Substitutions in a minibinder against a Hymenobacter TolC family protein

The target was a TolC family protein from Hymenobacter.

Target sequence: MSRLNLRLARARALPGVVLGYQNQGERDSPVRNRFQAGLSLPLYFWTYRSQVQAADARLQASLAQRAATTLEVSREYQQALADVAKFEASVRYFQQTGLPQSRTIVSTAQRLFRAGEVSYYLFVQSVNQAFQIRTDYLDAVRGYQEALIQLNFLRGQ

Starting minibinder sequence: MLEEIIRDPEELQEALEELREKIKNGGEIPPEDAARLRDRLLEIVEKMAEIDPDAAELAKAVKEALE

Folding the sequences together gives this model.
Amino acid sequence: MSRLNLRLARARALPGVVLGYQNQGERDSPVRNRFQAGLSLPLYFWTYRSQVQAADARLQASLAQRAATTLEVSREYQQALADVAKFEASVRYFQQTGLPQSRTIVSTAQRLFRAGEVSYYLFVQSVNQAFQIRTDYLDAVRGYQEALIQLNFLRGQ
Amino acid sequence: MLEEIIRDPEELQEALEELREKIKNGGEIPPEDAARLRDRLLEIVEKMAEIDPDAAELAKAVKEALE
């Protein structure tokens, strides 16, 4: 019935039924659609443009809301990322340079002490220096782990 | 435990600096101070080896040199 009404309305030479399925208005207001189709070519463009403008405004508002949320999270997140990067660099330094140096200090001190070429005082001082390097390494590892925990917290874990 | 281990080398360094002043003034390490230094160093070494497996080699080297 709707298909026939719509096509009959267009096929009839009636001015009021040229474009609509407004023939169905006898029951549930297709008359409004027929009237609006003929009258509403300008309104149809305004309504269509208004709907596009509303959709665009909603998209822009949604993008602005995401940008504001991203800026808040980004500030805290960038701070957490910077902390992780700082401690990671420290840990890498110890692994690549500091810890090998500590091993060399101990092995050299041990060799010289056994040979009688350094005093007991200098031997202990050298070993203590090597252990200071290792405690600094452990402190850097702790800082790295704490920074990762903070970063994971900010990620919502 | 970790914080205690981190502070141990600093405490030992302070003891070494005090001992350096005694050596400058008197010339020799008192046997009592040498024994304390040895015991403290061994304590630090054993604590470090418990937490850091890589330090176990260093601990072994230090123990061998002291014995």

Nothing was assayed, and every structure and effect on binding here is a model's prediction.

The first mutant, combining p.Ala34Gln and p.Glu46Asp in helix 2, was predicted to grip the target more tightly than the starting binder. Ala34 had only grazed target Tyr120, whereas the longer Gln34 lay against it and hydrogen-bonded to it through the binder backbone. Position 46 made no steady contact in either form. Gln34 was thus the likelier contributor, but neither substitution was tested alone. Both entered the working design.

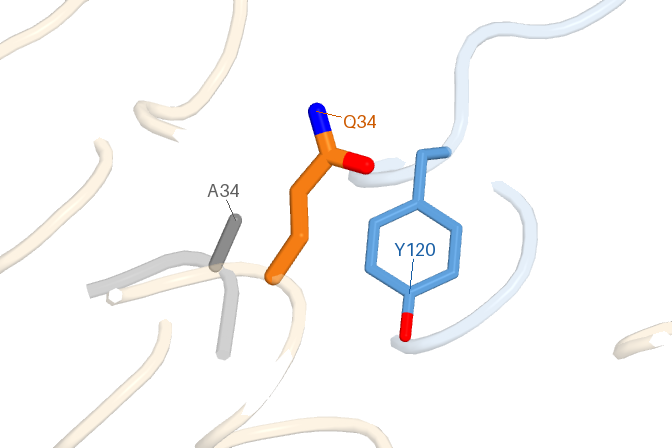
The p.Ala34Gln substitution beside target Tyr120, with the old side chain gray, the new one orange and the target blue. Only one of the repeated predictions is pictured each time, with dashes for its possible hydrogen bonds; the discussion ignores those that don't recur across predictions.

The model suggested that p.Ala55Leu, in helix 3, left affinity far lower than the working design's. Leucine pressed against target Arg134, which alanine had scarcely reached, and binder Asp52 lost its salt bridge to that arginine. The added bulk may have disrupted the charge pair. Ala55 stayed.

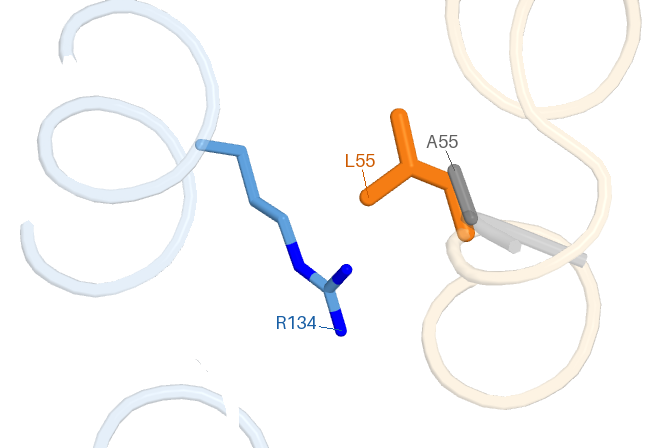
The p.Ala55Leu substitution beside target Arg134.

For the p.Leu2Val mutant, predicted affinity fell relative to the working design. Leu2, at the start of helix 1, had rested on target Leu138 and Arg142. Valine, apparently too short to reach them, made no steady contact and was rejected.

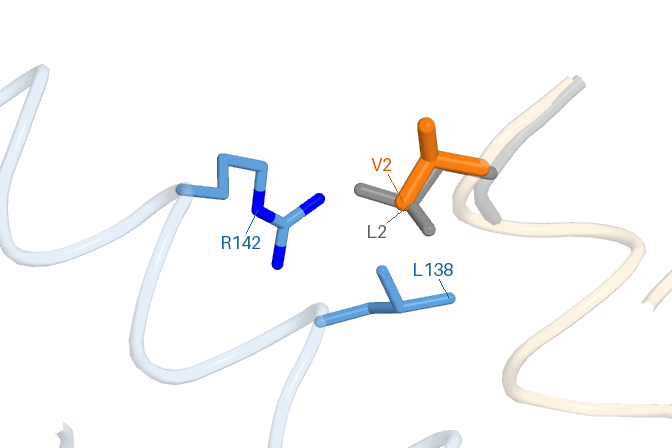
The p.Leu2Val site with target Leu138 and Arg142.

Introducing p.Leu12Phe and p.Asp52Asn together was expected to weaken binding greatly. Leu12 in helix 1 had contacted target Val124 and Asn128, and the loop residue Asp52 had paired with target Arg134. The mutant could not be placed reliably on the target. Crowding by the ring or loss of the negative charge could have been responsible, and neither substitution was kept.

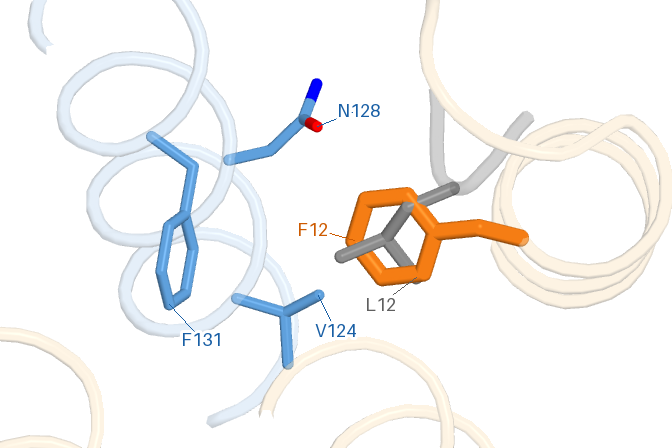
The p.Leu12Phe site with target Val124, Asn128 and Phe131.

The form carrying p.Leu16Phe and p.Arg20Glu in helix 1 was predicted to hold the target far less tightly. Both original residues had leaned on target Tyr121, with Leu16 also covering Val124 and Gln125. No dependable binding arrangement emerged, and the effects of added bulk and reversed charge could not be separated. The pair was dropped.

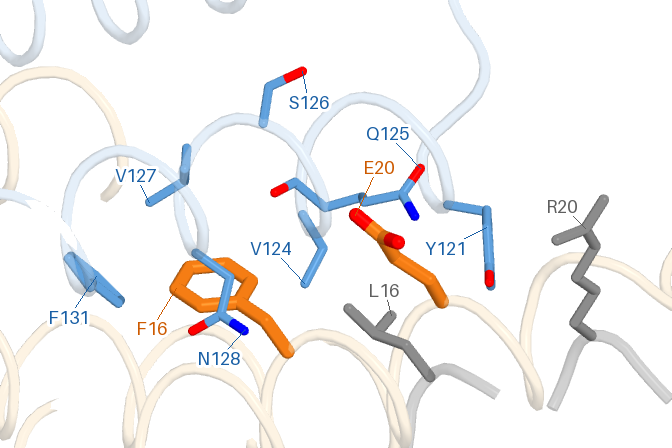
The p.Leu16Phe and p.Arg20Glu mutant laid onto the earlier design's pose, near target Tyr121, Val124, Gln125 and Asn128.

According to the model, p.Gln13Ile in helix 1 left affinity much lower than before. Gln13 had only brushed target Gln125 and Asn128, yet with isoleucine the binder's placement became uncertain. Such light contacts did not explain so large a loss. Gln13 was retained.

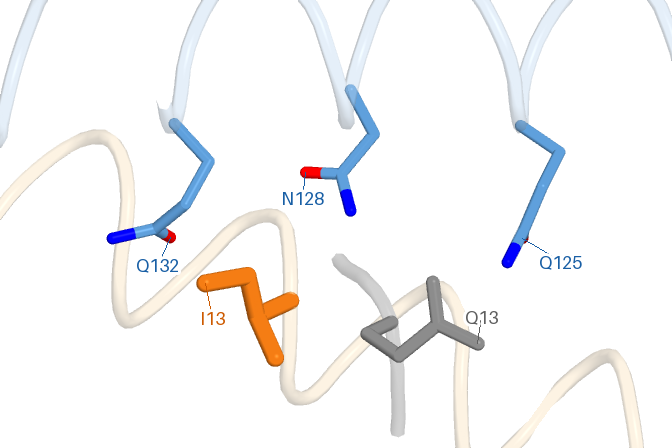
The p.Gln13Ile site with target Gln125, Asn128 and Gln132.

For p.Ala61Leu, in helix 3, computed affinity rose above the working design's. Alanine had hardly reached target Val106 and Gln110, while leucine settled against both and against Ser107. Some contacts elsewhere were lost, but binder Met48 gained target Thr135 and Leu138. The larger nonpolar side chain probably filled unused space along the target helix, and it was carried forward.

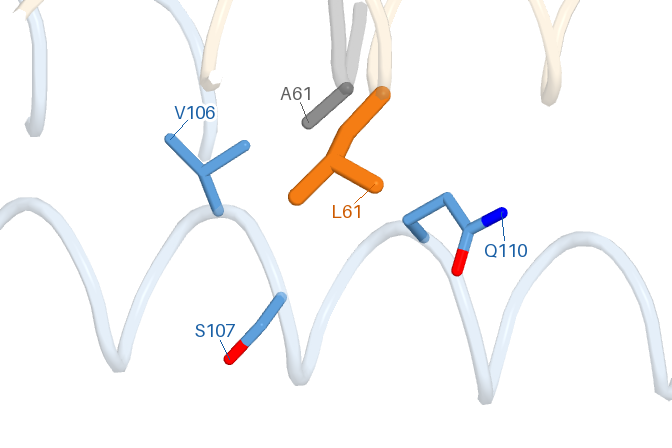
The p.Ala61Leu site with target Val106, Ser107 and Gln110.

With p.Leu58Asp introduced into helix 3, binding was expected to stay about the same. Aspartate kept leucine's contacts with target Arg103, Val106 and Phe131, and met Arg134 through a salt bridge instead of simple packing. The charge pair may have offset the cost of partly burying a carboxylate. Leu58 remained.

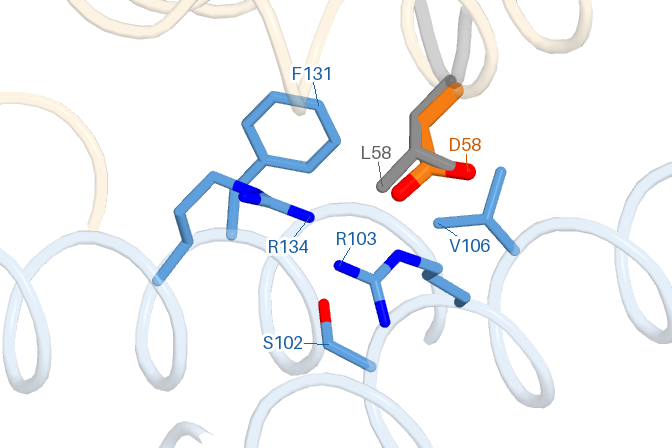
The p.Leu58Asp site with target Arg103, Val106, Phe131 and Arg134.

The p.Gln13Lys form was predicted to grip the target far more weakly. Where glutamine had lightly touched target Gln125 and Asn128, lysine contacted Thr135 and formed a salt bridge with Asp139 in a shifted pose. Binder Pro9 and Leu16 lost their backbone hydrogen bonds, and binder Glu10 came close to the like-charged target Asp139. The new bridge seemed poor compensation, and lysine was discarded.

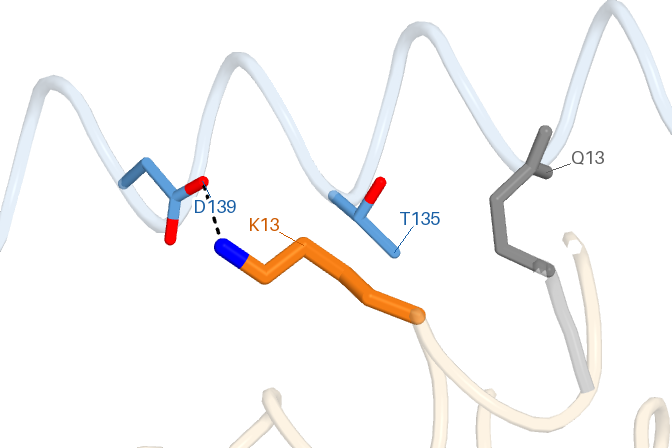
The p.Gln13Lys site with target Thr135 and Asp139, the old binder laid onto the new pose.

The model indicated that p.Gln13Asn together with p.Met48Arg left affinity far lower. Met48 in helix 2 had nestled among target Phe131, Arg134, Thr135 and Leu138, and the mutant had no trustworthy placement. Arginine might have been repelled by target Arg134, but the other changes at binder position 13 had done badly alone, so the cause was unresolved. Neither was adopted.

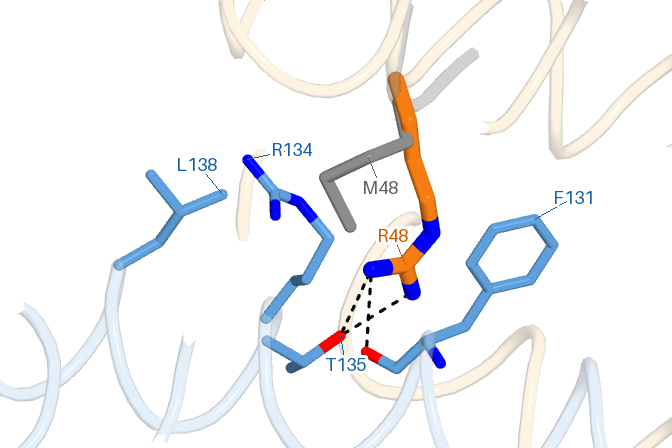
The p.Met48Arg site with target Phe131, Arg134, Thr135 and Leu138.

For the p.Pro9Gln mutant, in helix 1, predicted affinity rose. Glutamine preserved proline's backbone hydrogen bond to target Asn128, lay against Gln132 and Thr135, and added hydrogen bonds to Thr135 and the backbone of Phe131. Binder Leu2 and Ile5 also gained contacts, although binder Arg38 lost its backbone bond to target Tyr120. An amide side chain can donate and accept hydrogen bonds, which plausibly suited this polar patch. Gln9 joined the working design.

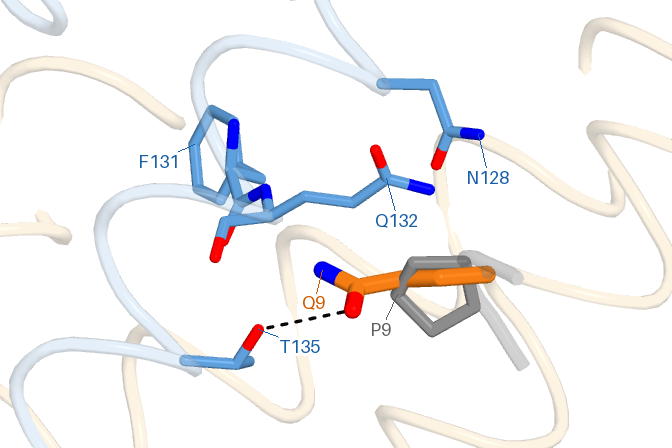
The p.Pro9Gln site with target Asn128, Phe131, Gln132 and Thr135.

Putting p.Ala65Leu into helix 3 was expected to weaken binding. Leucine kept alanine's contacts with target Gln110 and Phe123 and added Arg114, but binder Leu61 lost target Ser107 and binder Met48 lost target Leu138. The extra bulk may have unsettled the surrounding fit, and Ala65 stayed.

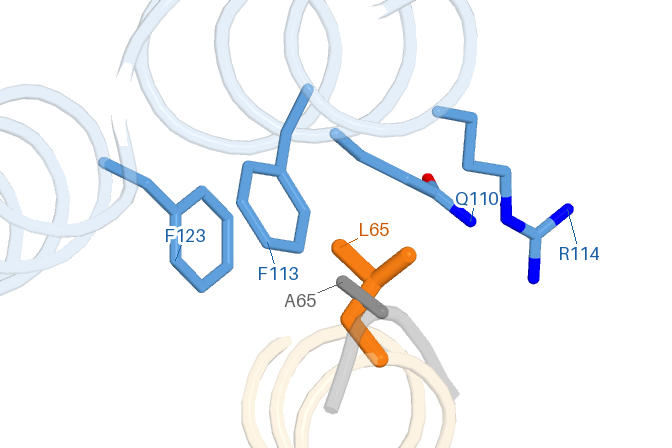
The p.Ala65Leu site with target Gln110, Phe113, Arg114 and Phe123.

The p.Ile29Val form was modelled as gripping the target about as tightly as the working design. This loop residue had touched target Tyr120 and Tyr121, and the shorter valine kept only Tyr121, suggesting that its Tyr120 contact mattered little. Ile29 was left in place.

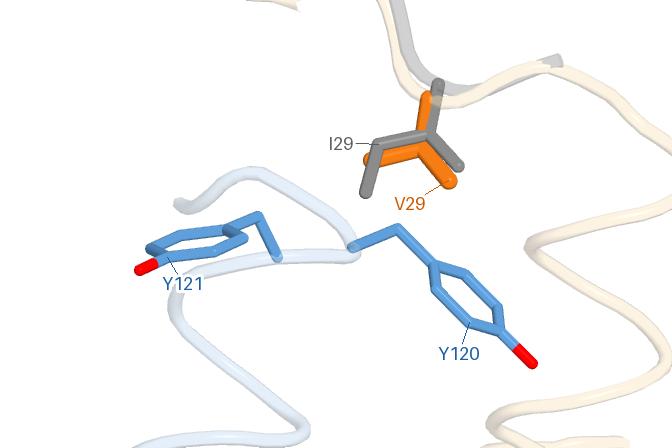
The p.Ile29Val site with target Tyr120 and Tyr121.

The model suggested that p.Glu64Gln, in helix 3, left affinity roughly where it was. Glutamate had skimmed target Gln110 and Arg114, while glutamine hydrogen-bonded to Arg114 through its own backbone. The charge appeared dispensable at this peripheral position, and the substitution was not taken up.

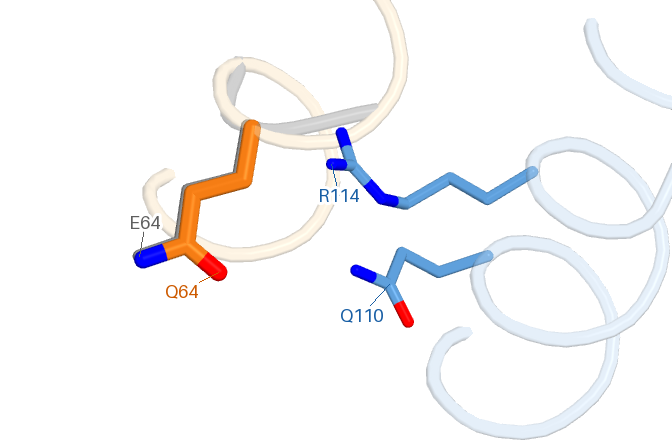
The p.Glu64Gln site with target Gln110 and Arg114.

For p.Glu17Leu, in helix 1, computed affinity stayed level. Glutamate had made no lasting contact, and leucine only just reached target Tyr121, probably burying too little surface to matter. The working design kept Glu17.

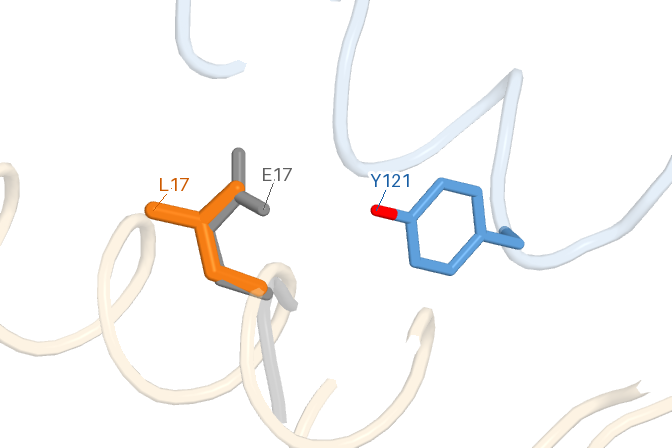
The p.Glu17Leu substitution beside target Tyr121.

With p.Leu61Trp in helix 3, binding was predicted to remain much the same. Tryptophan covered target Val106, Ser107 and Gln110, as leucine had, and added a hydrogen bond from its backbone to Gln110. The site seemed to have room for a large ring without rewarding it, and Leu61 was retained.

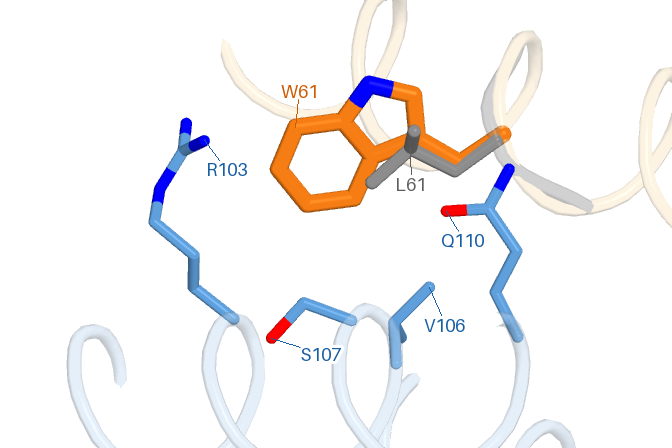
The p.Leu61Trp site with target Arg103, Val106, Ser107 and Gln110.

The p.Ala59Met form, also altered in helix 3, was predicted to grip less tightly. Methionine lay against target Phe131, which alanine had merely grazed, but binder Ile6, Met48 and Ala65 lost contact with target Thr135, Leu138 and Gln110, respectively. The longer side chain may have acted as a wedge, and it was rejected.

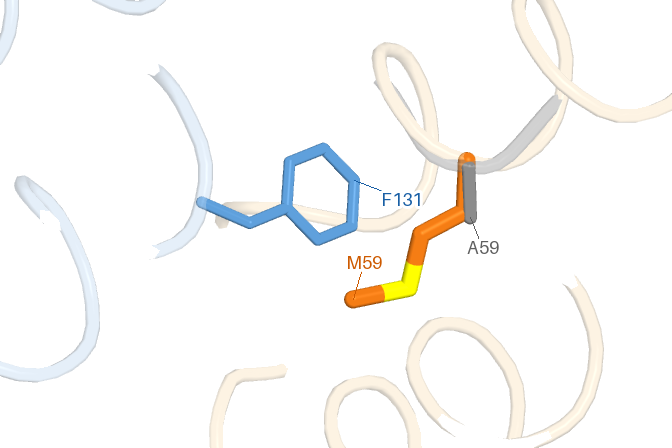
The p.Ala59Met substitution beside target Phe131.

The best design overall carried p.Pro9Gln, p.Ala34Gln, p.Glu46Asp and p.Ala61Leu. Its predicted binding was far better than the starting binder's, and its interface was modelled with confidence.

Final sequence: MLEEIIRDQEELQEALEELREKIKNGGEIPPEDQARLRDRLLEIVDKMAEIDPDAAELAKLVKEALE

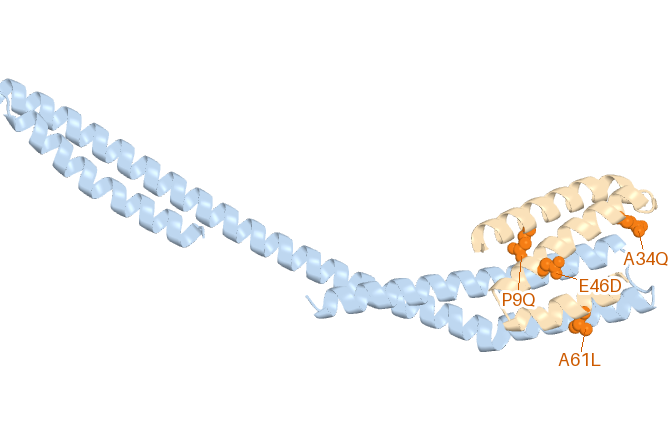
The whole final complex, with the target pale blue, the binder pale orange and the side chains that differ from the start as orange spheres.

The predictions favored a largely nonpolar binder face with a few polar anchors. Binder Leu12, Leu16, Leu37, Leu41, Val45, Met48 and Val62 covered the target strip running through Tyr121, Val124, Val127, Phe131 and Leu138, with leucine preferred over valine at binder position 2. The clearest gains came from a hydrogen-bonding glutamine at position 9, near target Thr135, and a large hydrophobic residue at 61, near target Val106, where leucine sufficed. Gln34 against target Tyr120 and the Asp52 salt bridge to target Arg134 also looked useful, though neither was isolated. Position 58 accepted leucine or aspartate, and the changes at 17, 29 and 64 mattered little.

The predictions argued against enlarging binder Ala55, Ala59 or Ala65, where each new contact came with losses elsewhere, and against replacing Gln13 despite its slight contacts. Phenylalanine at 12 or 16, glutamate at 20, arginine at 48 and asparagine at 52 also warranted caution, although each was seen only in a double mutant.